The target is a heme-binding protein from Lactobacillales.

Target sequence: MAGRKESPWLERKERTVLESGHSSLYVYAQKDRDIQFAKWAQDEHYAVCGGGFPIIEDREVTGAICVSGLAHLEDHKVITEVLKQMI

Starting antibody Fv, numbered sequentially along each chain: VH: EVQLVESGGGLVQPGRSLRLSCTASGFTSSDTFMSWVRQAPGKGLEWVAEIDNKLDSYHTEYAESVKGRFTISRDDSKSIVYLQMNSLRTEDTALYYCTRDIFISYELIPLTLSFADVWGKGTTVTVSS VL: DIQMTQSPSSVSASVGDRVTITCRASQSISAAFNWYQQKPGKAPKLLIYAANILQSGVPSRFSGSGSGTDFTLTISSLQPEDFASYFCQQTYSYPLTFGGGTKVEME

Backbone model:
């Protein structure tokens, strides 16, 4: 194990971001207008809630970064700080 | 204001039990990971137990020194996290802190980060004859 | 278990001094590493997470560096409120472990 990556909570947020191409908060906000997102909201393999964000390289979604338990704005700040380290 | 308030500490004899409570306010505690960390008098910090949120099926982890004797649990309707401490020993004597834990994971680097961004003031457990 | 060896165990310093505290992990932990401050009679407070990211509200005189096994906390110009104990923590694997602490005290 290369760390504590294997958490179902984190995997569910990651899946939601990668399969939608959007933040998990966006998916939550659009669930009443998109049948697929509405189904995901009832599916244990997804996390239709805030805290998941796409990593975009050359205008392509190439990964996700996920944060637990913070208000959406706080999650964004933490994500931004972590992404700065990757550069 | 984000707060964690621990209670339930006291003086007990070896072999007895105590239950600690951690009451959370000022944030949605049901979305967070929570932990207990203890500090023996004049000593450093020792991680004791962790409980995950509902999305992670309330998964738990324990320090080896307490495994089988302590049980962490939570009641999200009351915003309370518990530590049931059975078969207490003198080496369990410590100030017990409750923490809110923030987890970050990203796919580009297979790494999960975590940190305790909020701590309570602690509740004292003394195990002595 | 991953052991965190923190040094020095104490340092005497004056206001204005540059203070450096180190922590070494018994195996690579990447950047899964935090620093906490604990003032006498108070709960610990998060200073730095992910080895070098300052928690909100932490003064810029605090900085962290390192990755892998060797980590450093630096206070560039010690202030009166910085006299405290400092603890490192790894979060790479269970059990989570802390360093033994460093007490920064007035000379």
């Amino acid at each position: 194990m290369a760390g504590r990556k294997e958490s179902p909570w984190l995997e569910r947020k990651e899946r939601t971001v990668l399969e939608s191409g959007h933040s998990s908060l966006y998916v939550y906000a659009q669930k009443d207008r998109d049948i697929q997102f509405a189904k995901w909201a009832q599916d244990e393999h997804y996390a239709v809630c805030g805290g998941g964000f796409p990593i975009i390289e050359d205008r392509e979604v190439t990964g996700a970064i996920c944060v637990s338990g913070l208000a959406h704005l706080e999650d964004h700040k933490v994500i931004t700080e972590v992404l700065k380290q990757m550069i | 204001e984000v707060q964690l308030v621990e209670s339930g500490g006291g003086l007990v004899q070896p072999g007895r039990s105590l239950r600690l409570s951690c009451t959370a306010s000022g944030f949605t505690s049901s979305d967070t990971f929570m932990s207990w960390v203890r500090q023996a008098p004049g000593k450093g910090l020792e991680w004791v137990a962790e409980i995950d949120n509902k999305l992670d099926s309330y998964h738990t982890e324990y320090a080896e020194s307490v495994k089988g004797r302590f049980t962490i649990s939570r009641d999200d309707s009351k915003s309370i996290v518990y530590l049931q401490m059975n078969s207490l020993r003198t080496e369990d004597t410590a100030l017990y802190y409750c923490t809110r834990d923030i987890f970050i994971s990203y796919e580009l680097i297979p790494l999960t980060l975590s940190f305790a961004d909020v701590w309570g003031k602690g509740t004292t457990v003394t195990v002595s004859s | 278990d991953i052991q965190m060896t923190q040094s020095p165990s104490s340092v005497s310093a004056s206001v204005g001094d540059r203070v450096t505290i180190t922590c070494r992990a018994s195996q690579s932990i990447s950047a899964a590493f935090n620093w906490y401050q604990q003032k006498p009679g108070k709960a610990p407070k998060l200073l730095i997470y992910a080895a070098n990211i300052l928690q909100s509200g932490v003064p810029s005189r605090f900085s962290g560096s390192g990755s892998g096994t060797d980590f450093t906390l630096t206070i560039s110009s010690l202030q009166p409120e910085d006299f405290a104990s400092y603890f490192c923590q790894q979060t790479y694997s269970y059990p989570l472990t802390f360093g033994g602490g460093t007490k920064v005290e007035m000379e």

All structures and outcomes here are computed predictions, not laboratory measurements.

## Candidate 1

Heavy-chain T32Y, I104F and S105A are combined with light-chain I53L. On the target, the original threonine touches G69, the heavy-chain isoleucine I65, V67, V78 and V82, the serine L10 and the C66 backbone, and the light-chain isoleucine E81, V82 and Q85.

Predicted affinity falls relative to the start, which remains the running best. No reliable complex emerges. Phenylalanine may crowd the hydrophobic patch, but any of the mutations could be responsible.

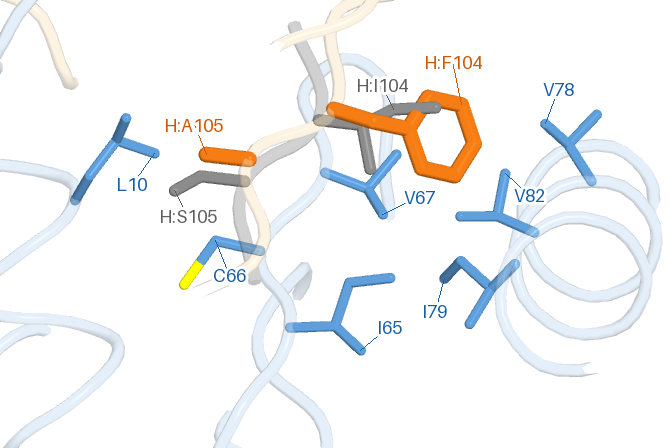
Heavy-chain I104F and S105A near target L10, I65, V67 and V82, with old side chains gray, new ones orange and target residues blue. The close-ups each come from a single predicted structure, whose polar contacts are dashed; the description keeps to bonds found in a majority of the models.

## Candidate 2

Light-chain T91W replaces a CDR-L3 threonine that has no steady contact with the target.

It underperforms in silico and is dropped. The antibody's placement becomes uncertain, perhaps because the bulky indole disturbs neighboring loops.

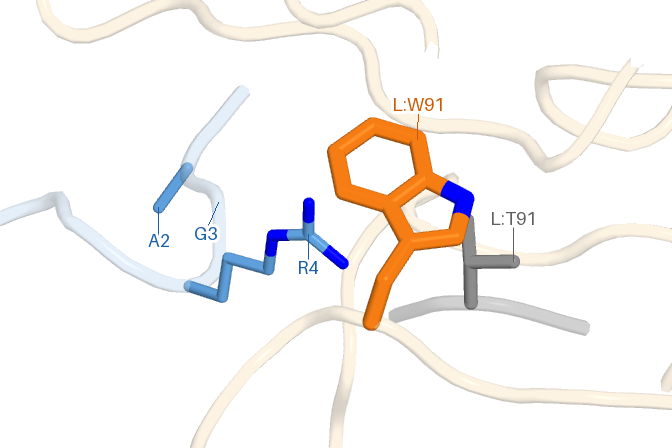
Light-chain T91W beside target A2, G3 and R4.

## Candidate 3

Heavy-chain P110K and T112D join light-chain T91Y and Y92N. Beforehand, heavy-chain P110 grazes target A2, and heavy-chain T112 lies against target R4 and K5. Of the light-chain pair, only Y92 makes steady contact, at target A2 and G3.

The set is predicted to diminish binding and is discarded. With no dependable structure, a weakened hold on the target's N-terminus is only a plausible explanation.

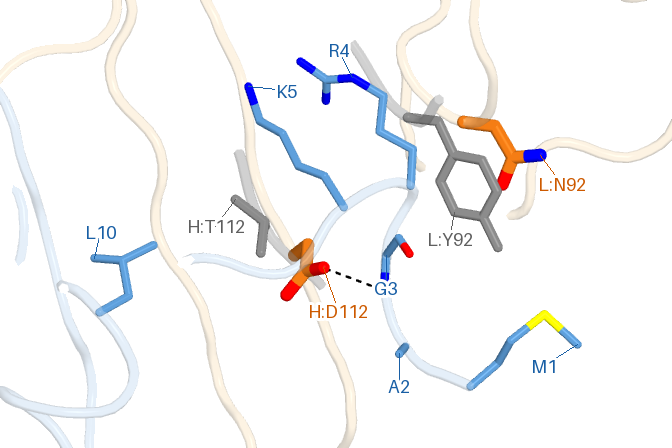
Heavy-chain T112D and light-chain Y92N along target M1 to K5.

## Candidate 4

Light-chain Y92N now comes alone. The tyrosine rests on target A2 and G3 and hydrogen-bonds to the A2 backbone.

Predicted affinity falls, so tyrosine stays. The new contacts cannot be assigned, but asparagine is probably too small to replace the ring's packing surface.

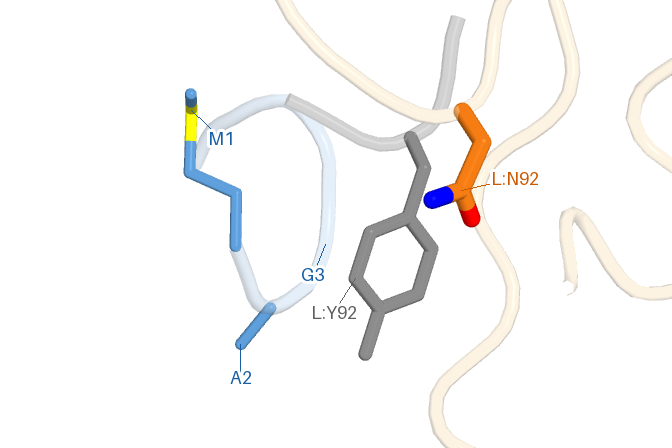
Light-chain Y92N next to target M1, A2 and G3.

## Candidate 5

Heavy-chain D31I and D56N accompany light-chain Y49I and Y94F. Heavy-chain D56 is the most engaged, touching target P8 and W9 and hydrogen-bonding to S7 and the W9 backbone. The others make marginal contact at most.

This candidate underperforms the running best in silico and has no well-defined binding mode. The hydrogen bonds may favor a carboxylate over an amide, though D56N is not tested alone.

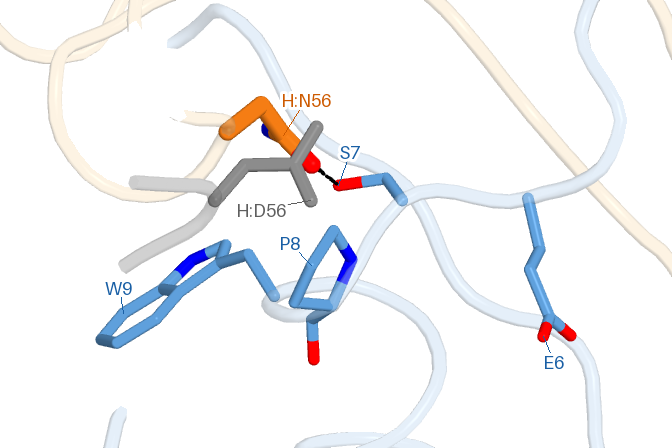
Heavy-chain D56N at the target's E6 to W9 segment.

## Candidate 6

The mutations are heavy-chain E50D, N53D and I104T, plus light-chain Y92N. The first two sites have little or no target contact, whereas the isoleucine covers the patch around target I65 and V67, and the tyrosine meets target A2 and G3.

Predicted affinity falls, leaving the start in place, and the interface is unresolved. Y92N is already unfavorable alone, and a polar threonine on a hydrophobic patch may add to the cost.

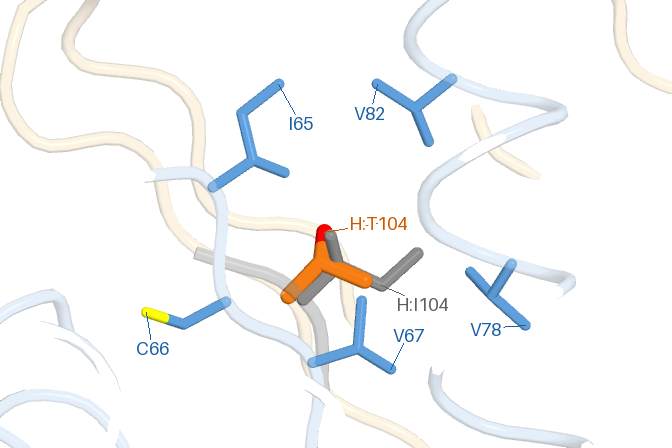
Heavy-chain I104T facing target I65, V67, V78 and V82.

## Candidate 7

Heavy-chain I102S, S105R, Y106V and S114D all lie in CDR-H3. The isoleucine contacts target L70, the first serine target L10 and C66, and the tyrosine target I65, V82 and M86. The second serine has no steady partner.

Together they are predicted to diminish binding, and none is kept. No trustworthy arrangement is available to show why, though shedding hydrophobic surface while adding charges could unsettle the loop.

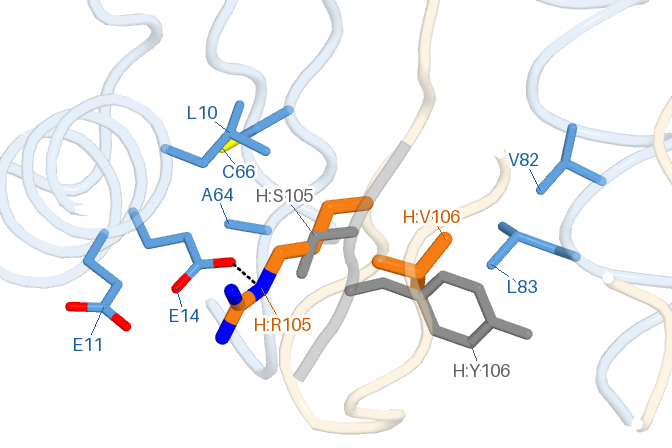
Heavy-chain S105R and Y106V among target L10, E14, C66 and V82.

## Candidate 8

Heavy-chain L55F changes a CDR-H2 leucine that leans on target W9 and hydrogen-bonds through its backbone to target R12.

Predicted affinity rises sharply, making this the running best. Phenylalanine keeps the W9 contact without the R12 bond, and heavy-chain L108 gains contacts with target T62 and G63. Aromatic packing against tryptophan may seat the antibody better, with effects reaching CDR-H3.

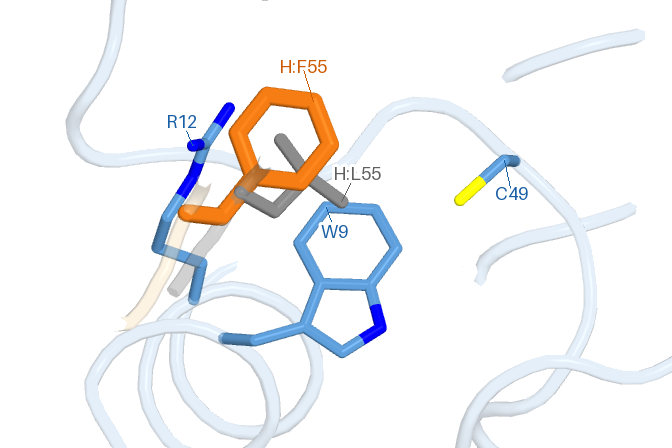
Heavy-chain L55F beside target W9 and R12.

## Candidate 9

Heavy-chain D31Q, F103H and E107S are added with light-chain A50L. In the running best, the aspartate skims target W9 and G69, and the phenylalanine touches target K5 and bonds to S68. The glutamate meets target L18, G63 and A64, while the alanine has no steady contact.

The combination strongly outperforms in silico and is carried forward. Heavy-chain Q31 reaches target L70 and the A71 backbone, and light-chain L50 reaches target V82. Heavy-chain H103 and S107 keep their backbone pairing with target S68 and A64, the serine adding a hydrogen bond to A64. Heavy-chain E50 also gains a salt bridge with target R4.

Removing a glutamate that sits near target E14 in the starting design may relieve repulsion, but the credit belongs to the set.

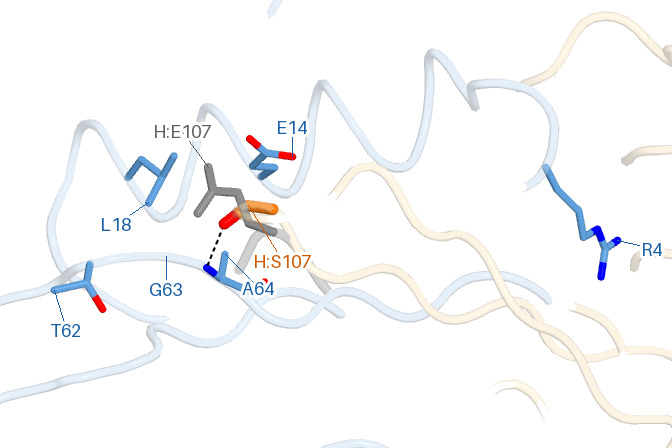
Heavy-chain E107S near target E14, L18, G63 and A64.

## Candidate 10

Heavy-chain I104V trims one carbon from a CDR-H3 side chain nestled against target I65 and V67.

Predicted affinity falls steeply, and isoleucine is retained. Valine touches the same residues, but heavy-chain Q31 loses its packing with target L70, as does light-chain Y49 with target V82. The patch seems to need a close fit, and underfilling it may shift the wider interface.

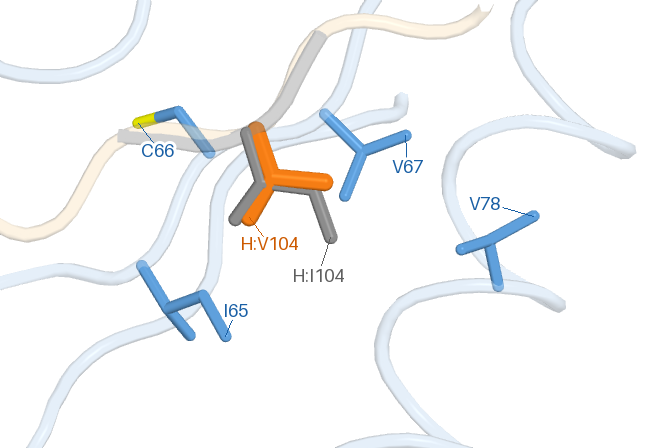
Heavy-chain I104V against target I65, V67 and V78.

## Candidate 11

This candidate carries heavy-chain Q31S, D56M, H103W and T112Y. The glutamine contacts target L70 and A71, the aspartate bonds to target S7 and W9, and the histidine pairs with target S68. The threonine only brushes target R4, K5 and L10.

It underperforms by a wide margin in silico and is set aside. Tryptophan and tyrosine add contacts around target R4, but methionine lacks the aspartate's hydrogen bonds, and heavy-chain positions 31, 100 and 102 all stop packing against target L70. Those losses probably outweigh the added aromatic contact.

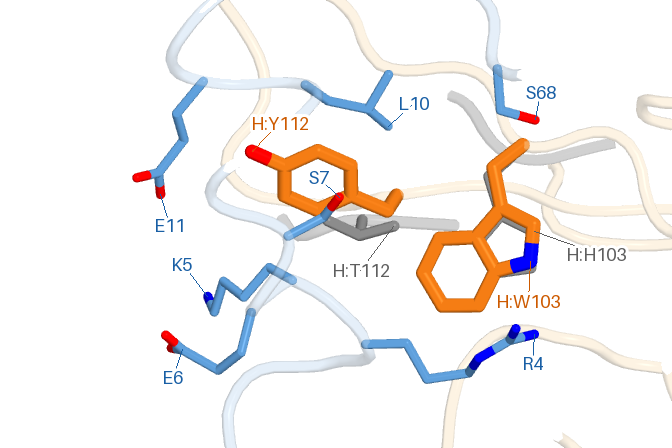
Heavy-chain T112Y and H103W around target R4, K5, S7, L10 and S68.

## Candidate 12

Heavy-chain D56R reverses the charge of the CDR-H2 residue that hydrogen-bonds to target S7 and the W9 backbone.

The mutation is predicted to diminish binding greatly, so aspartate stays. The complex cannot be modelled with confidence. Target P8 and W9 begin a helix, where exposed backbone NH groups likely suit a short acidic acceptor much better than a long cation.

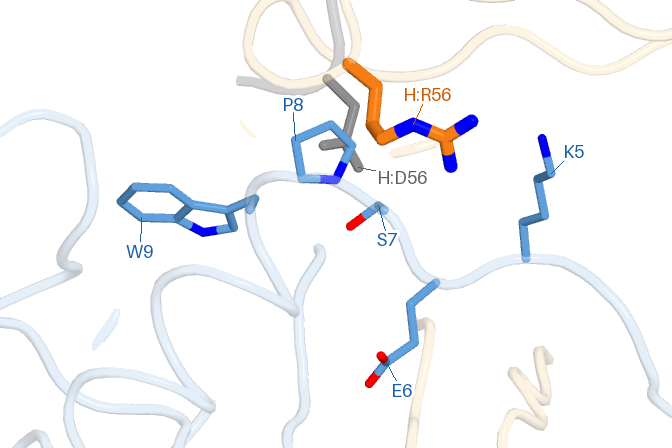
Heavy-chain D56R by target S7, P8 and W9.

## Candidate 13

Heavy-chain Q31V replaces the CDR-H1 glutamine that touches target L70 and hydrogen-bonds to the A71 backbone.

Predicted affinity rises, giving a new running best. Valine keeps the L70 contact and gives up the hydrogen bond. That bond appears dispensable, and a compact side chain may cost less to immobilize.

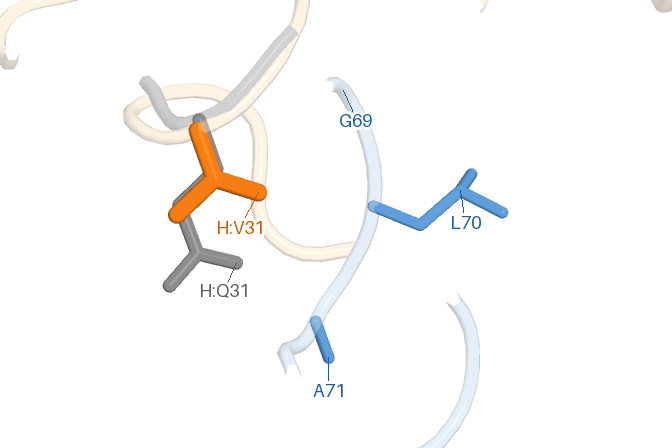
Heavy-chain Q31V beside target G69, L70 and A71.

## Candidate 14

Heavy-chain V31N, D56S and Y106F come with light-chain L50W. The outgoing valine touches target L70, the aspartate bonds to target S7 and W9, the tyrosine meets target I65, and the leucine meets target V82.

Predicted affinity falls far below that of the running best, which stands. Phenylalanine contacts target I65 and V82, and tryptophan moves to target Q85. Asparagine loses target L70, however, and serine touches target P8 without the former hydrogen bonds. Similar losses in candidate 11 make these the likelier causes.

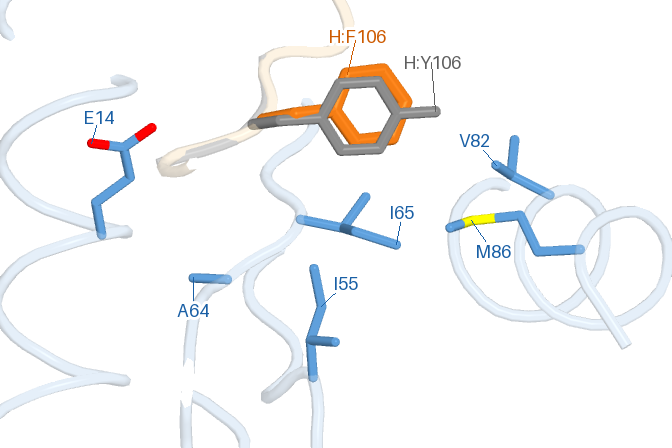
Heavy-chain Y106F among target I55, I65, V82 and M86.

## Candidate 15

Heavy-chain V31D and F55L restore starting residues, alongside heavy-chain Y106I. The residues being replaced contact target L70, W9 and I65, respectively.

The trio is predicted to boost binding and is kept. Each new side chain retains its predecessor's partner, while heavy-chain T112 gains target K5 and light-chain L50 loses target V82. These contacts do not readily explain the gain. Isoleucine may favor the strand-like shape of CDR-H3, but it is not tested alone, and the similarly branched valine is part of an unfavorable set in candidate 7.

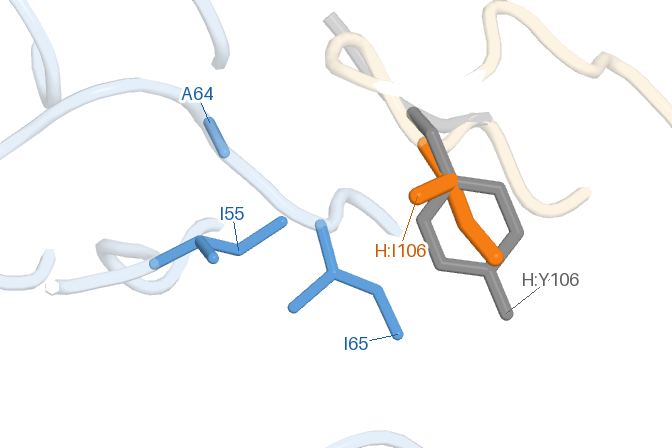
Heavy-chain Y106I near target I55, A64 and I65.

## What the predictions favor

Candidate 15 is the best overall and far outperforms the start in silico, with a confidently modelled interface. Its net mutations are heavy-chain F103H, Y106I and E107S and light-chain A50L.

Final sequence: VH: EVQLVESGGGLVQPGRSLRLSCTASGFTSSDTFMSWVRQAPGKGLEWVAEIDNKLDSYHTEYAESVKGRFTISRDDSKSIVYLQMNSLRTEDTALYYCTRDIHISISLIPLTLSFADVWGKGTTVTVSS VL: DIQMTQSPSSVSASVGDRVTITCRASQSISAAFNWYQQKPGKAPKLLIYLANILQSGVPSRFSGSGSGTDFTLTISSLQPEDFASYFCQQTYSYPLTFGGGTKVEME

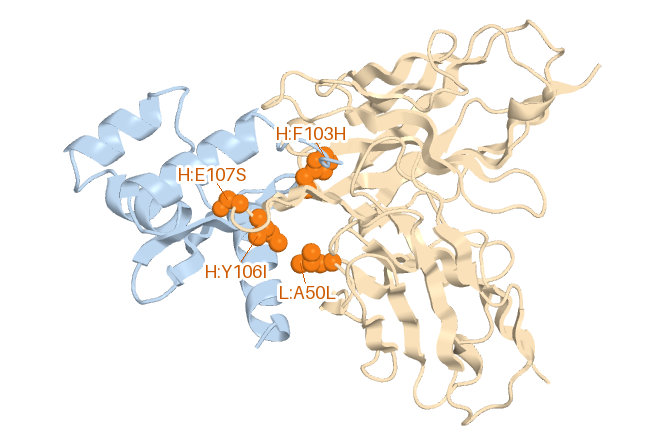
The final complex, with the target pale blue, the binder pale orange and side chains that differ from the start as orange spheres.

The predictions favor a CDR-H3 that runs along the target's strand, with heavy-chain positions 103, 105 and 107 pairing backbone to backbone with target S68, C66 and A64. Heavy-chain 104 is best left as isoleucine against target I65 and V67, since even valine is costly. Aliphatic residues at heavy-chain 102, 106 and 108 supply the surrounding packing, and a small neutral residue appears to suit 107.

In CDR-H2, they favor aspartate at heavy-chain 56. Every candidate replacing it underperforms, although only arginine is tested alone. Heavy-chain 55 should offer target W9 a hydrophobic face: phenylalanine helps greatly as a single mutation, yet the best design has leucine. At heavy-chain 31, contact with target L70 seems to matter more than polarity.

The target's N-terminus is held by light-chain Y92, with heavy-chain E50 and T112 and light-chain Y94 and L96 around target R4. The predictions favor keeping tyrosine at light-chain 92 and avoiding bulky aromatics at light-chain 91. They also argue against gaining new contacts at the expense of the hydrogen bonds to target S7 and W9 or the packing around target L70.